The target is the toxin Doc from Myxococcia.

Target sequence: MSDPLFLDVDDVLLIHEEQLATYGGAAGIRDIGLLESAVAMPRASAGGELAHEDLFAMAAAYAFHIAQNQPFVDGNKRTGLLAAIVFLDLNGISISDPAGGLYDAMIAVAERRLDKAALATQFRHLAAGFGGA

Starting binder sequence: MSKRTAYLKLYRAFRGVAAEGNEELIEKLKEGREKGRNPVEVFEEYFEKKEGGAATEAARKLRSLLRRLRDEGYSEEFLARVFNFFLNAEEIFQ

Structure prediction before any mutation:
């Protein structure tokens, strides 16, 4: 398997700007260190191995840590979710969620009712059900 | 420009087209997806046949970006992937 194409801080900033333009909200970064920390998590490694087992765990790390760290004034949940699904799509995995359950999952993440592993499982189910092969 | 930047700029440009209320175009794209058509071809056919010289500013910007990305060597598969991503993301963020 080739190395994943990871998003960096500038990519997430573009995503955030687009989300504000589309859905509204106050502009601004509350804490750049929290943003940098969240964006670094998907590629985190220990002992020469990635800490996140697959692309879905990495995507969940984007969504979870951006939403939990709240580095922006507004749009943290939407930015985290879009970053996760852009990451998956850039790496060849399409996500379809016609029932709208992913945004509800992001609310649960922000309210500390859903953990990162559970979010990754949800991405895996949606990708398997999509079957765009 | 880099693949990530190209992807995100193309997505943003498409969001601009949707924001201008191009409902017929969006429906044509959804119909094409159900039939396995290349969404970039659907987009370009729509503007060649129905818009004539009356395309909106957002649509012109998107067409210009497509030309630029092709000139930079981005494949039709890459371009189509971003259009399909937009349709999927629209369902997610309704």
């Amino acid at each position: 398997m080739s190395d994943p194409l990871f998003l960096d801080v500038d990519d997430v900033l573009l995503i955030h700007e687009e989300q504000l333009a589309t859905y509204g909200g106050a502009a601004g970064i509350r804490d750049i260190g929290l943003l940098e920390s969240a964006v670094a998590m998907p590629r985190a490694s220990a002992g020469g191995e990635l800490a996140h087992e697959d692309l879905f765990a990495m995507a969940a790390a984007y969504a979870f840590h951006i939403a939990q760290n709240q580095p922006f004034v507004d749009g943290n949940k939407r930015t985290g979710l879009l970053a996760a699904i852009v990451f998956l799509d850039l790496n060849g995995i399409s996500i379809s969620d016609p029932a709208g359950g992913l945004y509800d999952a992001m609310i649960a993440v922000a309210e500390r009712r859903l953990d990162k592993a559970a979010l990754a499982t949800q991405f895996r189910h949606l990708a398997a059900g999509f079957g765009g092969a | 420009m880099s693949k990530r930047t190209a992807y995100l700029k193309l997505y943003r440009a498409f969001r601009g087209v949707a924001a201008e209320g191009n409902e017929e175009l969006i429906e044509k794209l959804k119909e094409g997806r159900e039939k396995g058509r290349n969404p970039v071809e659907v987009f370009e056919e729509y503007f060649e046949k129905k818009e004539g010289g009356a395309a909106t500013e957002a649509a012109r910007k998107l067409r210009s970006l497509l030309r630029r990305l092709r000139d930079e060597g981005y494949s039709e598969e890459f371009l189509a992937r971003v259009f399909n991503f937009f349709l999927n993301a629209e369902e997610i963020f309704q």

All structures and effects on binding described here are computed predictions, presumably reasonable but not measured.

## Mutant 1

For the K3W, R12K, R15Y and I92L mutant, binding probably deteriorates sharply relative to the starting design, which is the first reference. No reliable complex is predicted, so only the old contacts can guide interpretation. In the binder's first helix, R12 and R15 form salt bridges with target E17 and E18, and K3 rests on target L90. In its fifth helix, I92 lies against target L81, D97 and L102. Tyrosine cannot keep the charge pairing of R15, which may contribute.

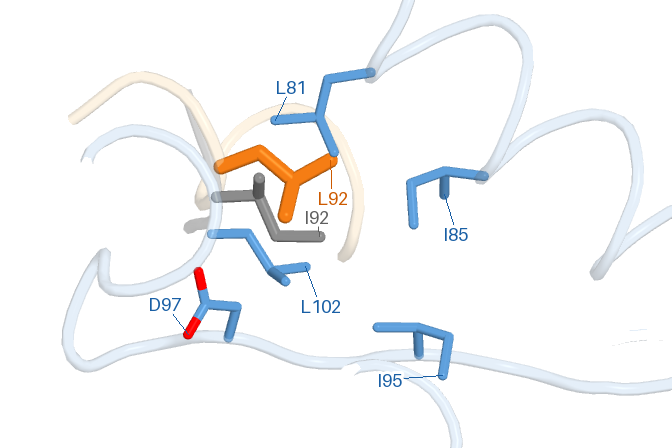
I92L beside target L81, I85, D97 and L102, with the old side chain in gray, the new one in orange and target residues in blue. The close-ups each come from a single predicted structure, whose polar contacts are dashed; the text follows the consensus of the predictions, so the two can differ.

## Mutant 2

The combination of Y7H, L8Q, R12K and R81K merits attention because it is predicted to impair binding. Binder K81 keeps the salt bridge to target D89, but lacks arginine's hydrogen bonds to target S94 and the backbone of D89 and G92. K12 loses the bridge to target E17, and Q8 gives up hydrophobic contact with target I15 and V86. Preserving charge is apparently insufficient where arginine's reach and branched tip are in use.

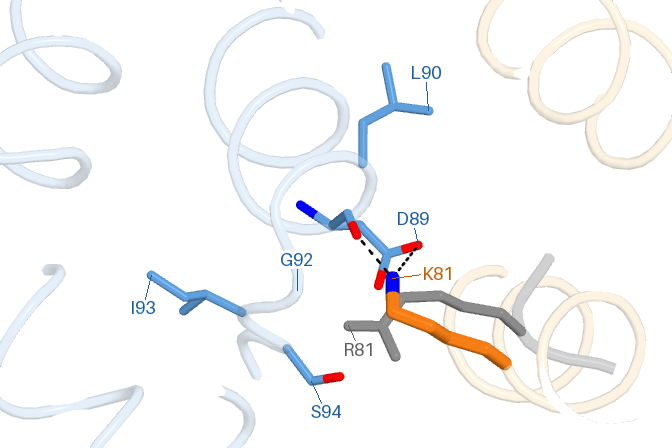
R81K with target D89, G92 and S94.

## Mutant 3

The K3I, L8N and E91N mutant is expected to bind much less tightly than the reference, and the model cannot place it with confidence. Binder L8 normally sits against target L14, I15 and V86, a nonpolar surface that plausibly suits a small amide poorly. The changes also replace a hydrogen-bond partner of target S96, binder E91.

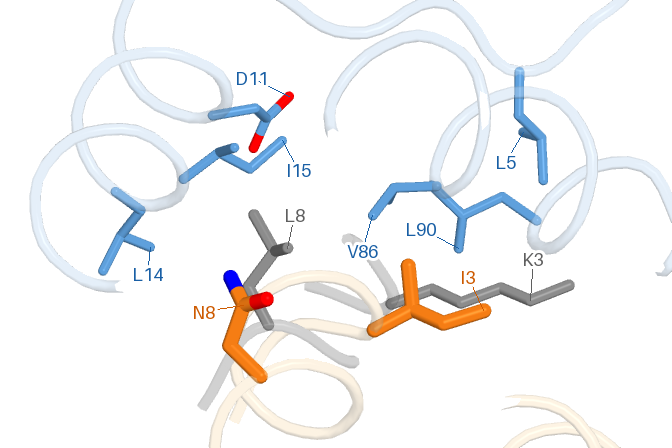
L8N and K3I near target L5, L14, I15, V86 and L90.

## Mutant 4

Together, K3F, A89N, E91K and I92F make predicted binding far weaker, with no dependable binding geometry. Phenylalanine may be too bulky for the space binder I92 fills beside target L81 and L102, and E91K reverses a charge next to target S96. Neither explanation is tested separately.

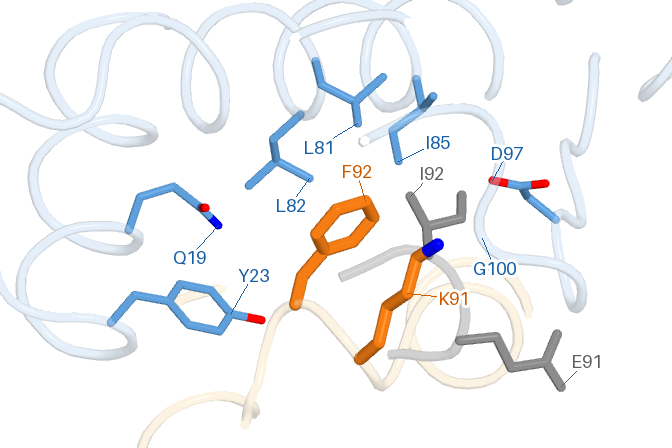
I92F and E91K, superimposed on the reference pose, near target L81, I85 and D97.

## Mutant 5

Incorporating R4Y, Y7I, Y11N and R81F is predicted to reduce affinity greatly. The placement of the binder becomes uncertain. In the reference, R4 pairs with target D8 and D11, Y11 covers target L82, and both Y7 and R81 engage target D89. Isoleucine and phenylalanine offer that aspartate no side-chain hydrogen bond, a likely part of the cost.

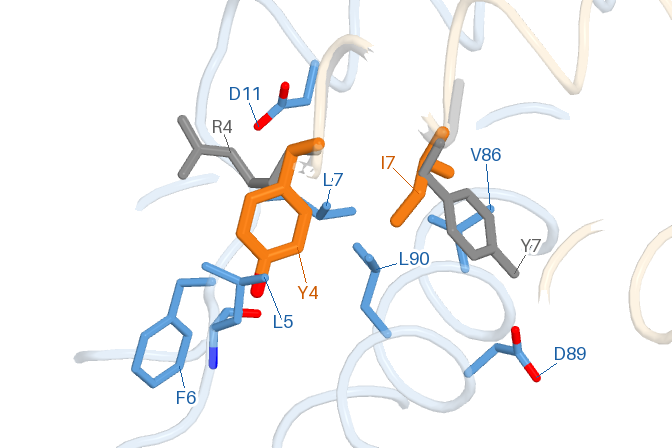
R4Y and Y7I, superimposed on the reference pose, near target D11, V86, D89 and L90.

## Mutant 6

With R81N, N88Y and Q94V, binding probably deteriorates a great deal. Binder N88 only grazes the target, whereas Y88 lies along target loop residues I95, S96 and D97 and hydrogen-bonds to their backbone. The short N81, however, loses all steady contact, including the salt bridge to target D89, and this may outweigh the gain. Binder position 94 has no lasting contact in either form.

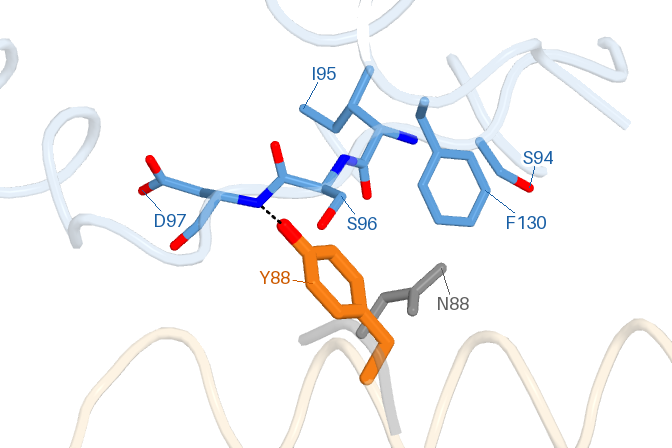
N88Y beside target I95, S96 and D97.

## Mutant 7

The set Y7F, L8N and E91D is of interest because it severely impairs predicted binding. No trustworthy complex emerges. Y7F removes the hydroxyl that bonds to target D89, and E91D shortens the partner of target S96. L8N recurs from mutant 3, strengthening the suspicion that target L14 and I15 need a nonpolar neighbour.

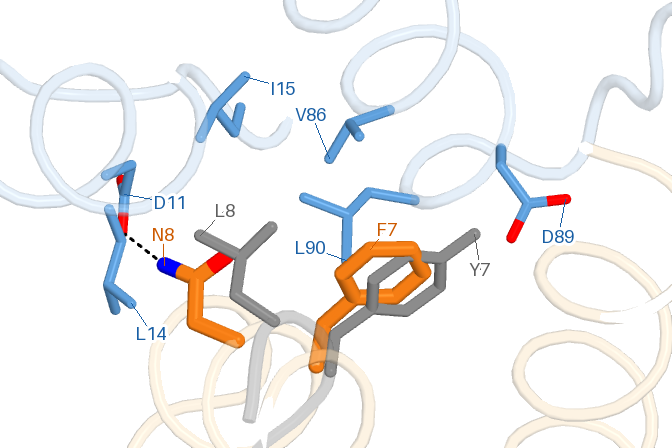
Y7F and L8N with target L14, I15, V86 and D89.

## Mutant 8

The R15H, N88Q and F93Y mutant binds far less tightly than the reference in the prediction. Binder F93 rests among target Y23, R78, L81 and L82, but Y93 retains only R78, suggesting that the added hydroxyl is hard to accommodate. H15 exchanges the salt bridge to target E18 for a hydrogen bond to T22, and Q88 meets target F130.

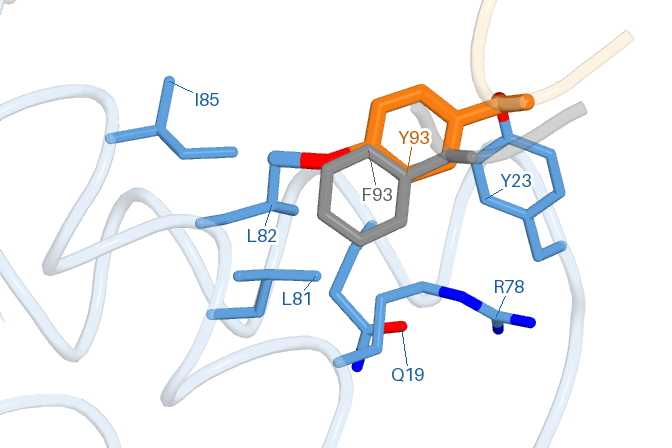
F93Y among target Y23, R78, L81 and L82.

## Mutant 9

F85Y, A89I and E91A make modelled binding much weaker. Binder Y85 hydrogen-bonds to the backbone of target I85, but leaves target L82 and V86, which phenylalanine covers. I89 gains contact with target I85, while A91 loses the bond to target S96. A polar group at binder position 85 may be ill suited to this largely hydrophobic helix face.

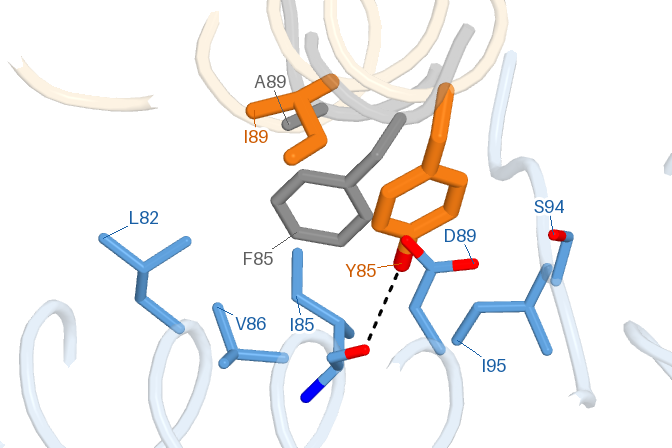
F85Y and A89I against target L82, I85, V86 and D89.

## Mutant 10

Introducing Y11M, R12Q and F85V is expected to lower affinity steeply. Binder Y11 and F85 both touch target L82, and neither replacement does: M11 shifts to target V86, and V85 contacts only target D89. Q12 trades the salt bridge to target E17 for a hydrogen bond to E18. Removing both rings along with a charge may be too much at once.

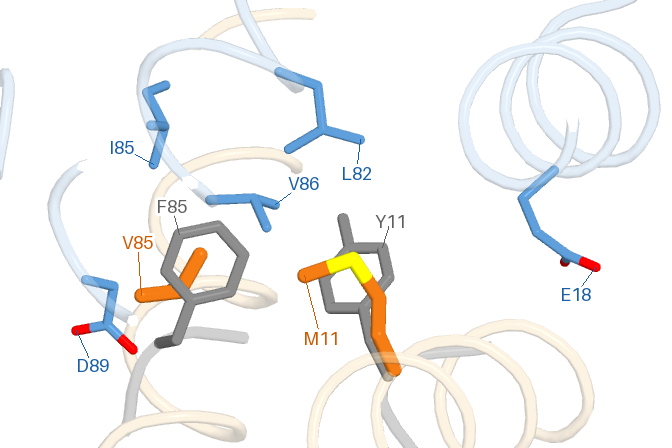
F85V and Y11M around target E18, L82, V86 and D89.

## Mutant 11

For the Y11F, R15N, A19R and E90I mutant, binding probably improves. Binder A19 has no steady contact, whereas R19 forms a salt bridge with target E18, lies on A21 and hydrogen-bonds to T22. N15 gives up its own bridge but hydrogen-bonds to E18, which binder R12 now also pairs with. F11 stays on target L82, and I90 makes no stable contact. Fuller engagement of target E18 and T22 is a plausible cause, although no change is isolated. All four are carried forward in the new reference.

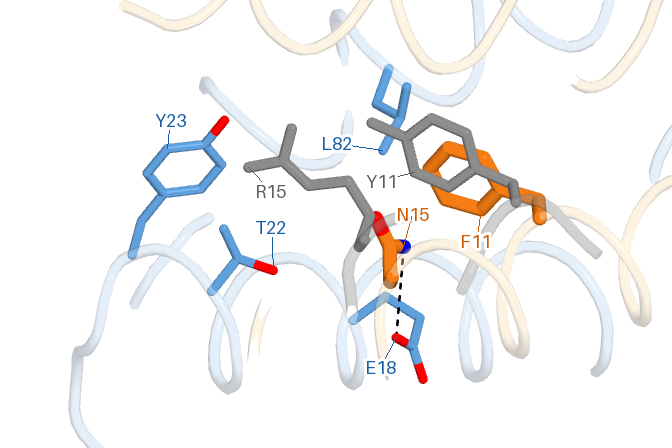
R15N and Y11F with target E18, T22 and L82.

## Mutant 12

N15H, F85N and F93Y deserve a look because they are predicted to impair binding heavily. Binder H15 loses the hydrogen bond to target E18. N85 bonds to target D89 and S94 but abandons L82, I85 and V86, so new polar bonds seem a poor substitute for hydrophobic cover. Y93 keeps most of its neighbours this time, losing target L82 and gaining Y103.

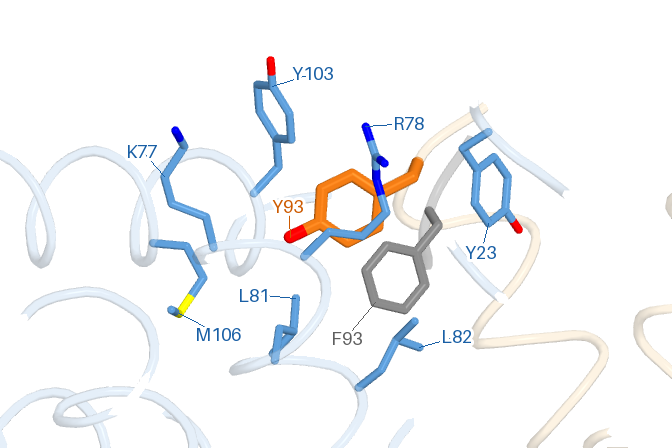
F93Y with target Y23, R78, L81, L82 and Y103.

## Mutant 13

The K3E, F11H, R81K and F85Q mutant is computed to bind much more weakly than the reference. Binder E3 and K81 hold no steady contact, H11 scarcely reaches target L82, and Q85 keeps only target D89. The loss probably combines poorer nonpolar packing with the disappearance of the bonds made by R81.

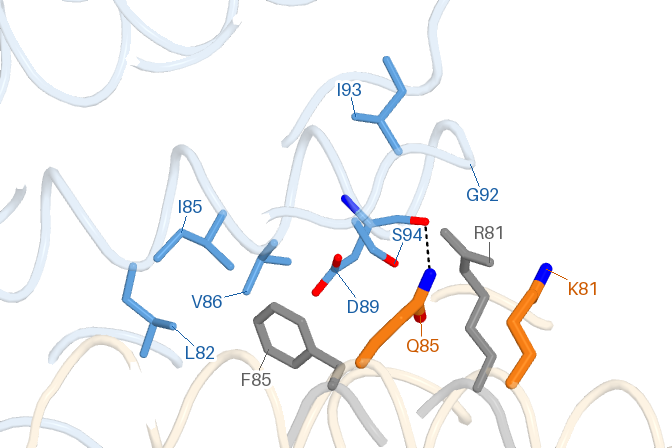
F85Q and R81K near target L82, V86, D89 and S94.

## Mutant 14

R4F, R19A, A89S and F93Y make predicted binding far weaker, and no well-defined complex results. The changes remove the arginines that pair with target D8, D11 and E18, and again bring a hydroxyl to the site beside target L81 and L82. Their separate effects cannot be resolved.

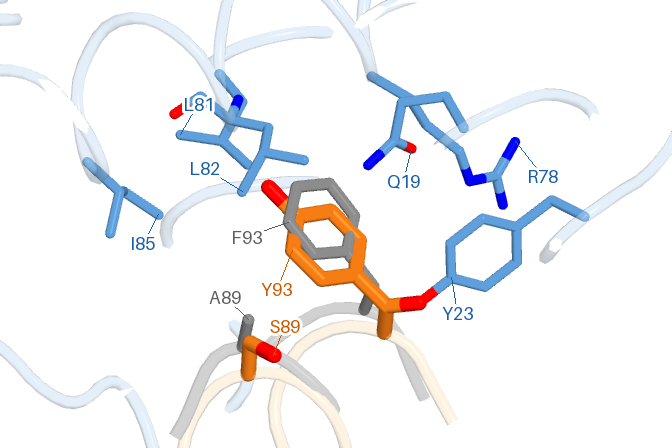
F93Y and A89S near target Y23, L81, L82 and I85.

## Mutant 15

Incorporating R12Y, R19N and I90F is expected to reduce affinity substantially. Binder Y12 touches target E18 but loses the salt bridges to E17 and E18. N19 keeps only a hydrogen bond to target T22, and F90 finds no steady partner. With no gain to speak of beyond a bond from binder N15 to T22, the result suggests that these glutamates need positive countercharges.

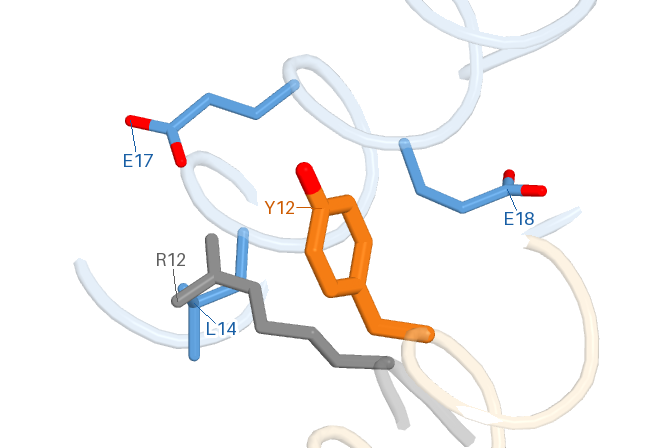
R12Y beside target L14, E17 and E18.

## Mutant 16

For the R4K, Y7H and L66V mutant, binding probably persists about unchanged. Binder K4 preserves the salt bridges to target D8 and D11, while H7 keeps the hydrogen bond to target D89 and contact with L90. Position 66, in the binder's fourth helix, has no steady contact either way. Retaining the polar interactions may explain the tolerance. The changes are not adopted.

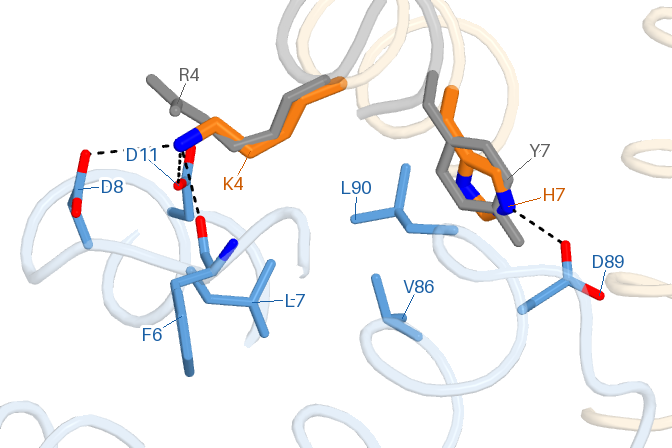
R4K and Y7H with target D8, D11, D89 and L90.

## Mutant 17

The combination of N15S, F85A and F93L is instructive because it impairs predicted binding. Binder L93 retains target Y23, R78, L81 and L82, consistent with that site accepting another nonpolar residue. S15, however, loses the hydrogen bond to target E18, and A85 no longer reaches target L82, I85 or V86. Reduced packing may account for the decline.

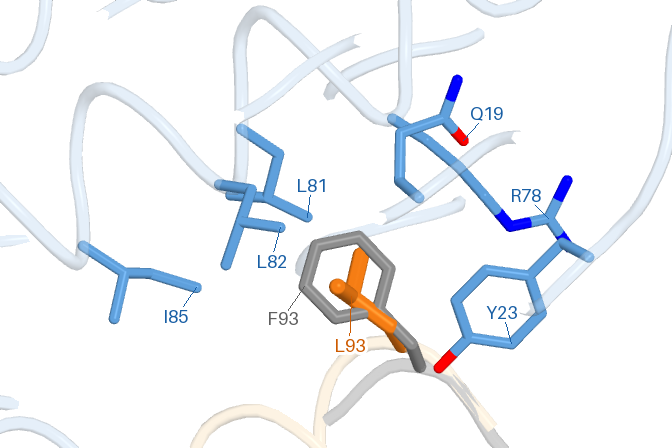
F93L among target Y23, R78, L81 and L82.

## Mutant 18

The R4I, F85V and N88L mutant is predicted to bind more tightly than the reference. Binder I4 gives up the salt bridges to target D8 and D11 and packs against target L5 and L90. L88 spreads across target I85, I95, S96 and D97, where asparagine barely reaches I95. V85 retains target I85 and D89, while binder F11 gains target L14, I15 and V86.

F85V also appears in the much poorer mutant 10, so its value seems to depend on context. Here F11 and L88 may compensate for the smaller side chain. All three changes enter the reference.

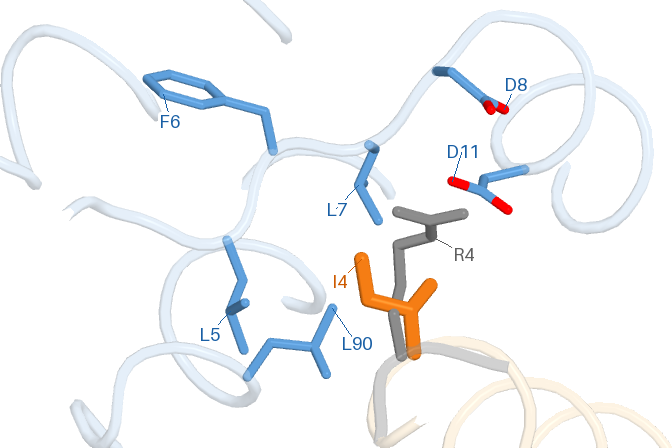
R4I with target L5, D8, D11 and L90.

## Mutant 19

L8Y, R19N and F93Q make predicted binding much weaker. Binder Q93 keeps only target Y23, losing R78, L81, L82 and Y103, and N19 loses its bonds to target E18 and T22. Y8 has the same neighbours as leucine, but binder F11 leaves target L14 and I15, perhaps displaced by the new ring.

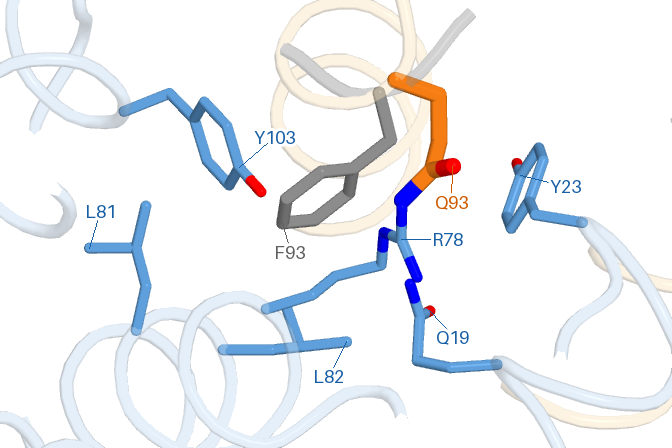
F93Q with target Y23, R78, L81, L82 and Y103.

## Requirements of the target

The best design overall is mutant 18, which carries R4I, Y11F, R15N, A19R, F85V, N88L and E90I. It has a confidently modelled interface and is predicted to bind better than the starting design.

Final binder sequence: MSKITAYLKLFRAFNGVAREGNEELIEKLKEGREKGRNPVEVFEEYFEKKEGGAATEAARKLRSLLRRLRDEGYSEEFLARVFNVFLLAIEIFQ

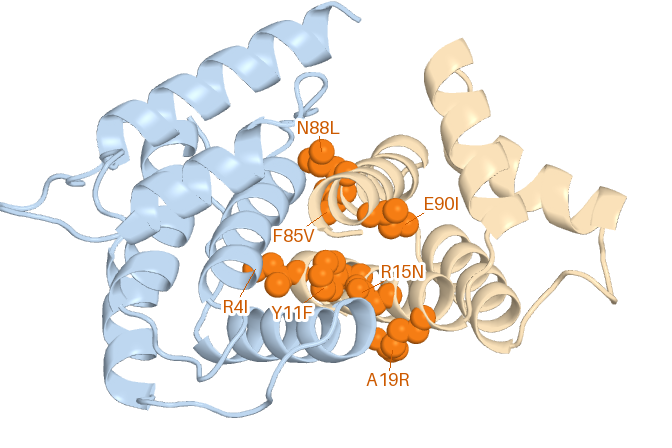
The final complex, with the target in pale blue, the binder in pale orange and side chains that differ from the start as orange spheres.

Because every mutant combines changes, preferences at single positions remain inferences. The predictions favor a broad hydrophobic surface on the binder's first and fifth helices. Binder L8 and F11 cover target L14 and I15, V85 and L88 meet target I85 and the adjoining loop, and I92 and F93 pack around target L81 and Y103. Binder position 4 accommodates either a positive residue facing target D8 and D11 or, in the best design, isoleucine against target L5 and L90.

Around this surface, the predictions favor long, positive side chains facing the target's acids: binder R12 and R19 at target E18, and R81 at target D89. Hydrogen-bonding residues complete the arrangement, with tyrosine or histidine at binder position 7 for target D89, and N15 near target E18 and T22.

The predictions disfavor replacing R12, R19 or R81, even with lysine where it is tried, and disfavor polar side chains at binder positions 8, 11 and 85 in place of those in the best design. At position 93 they favor phenylalanine, since every mutant with tyrosine or glutamine there is predicted to bind far more weakly.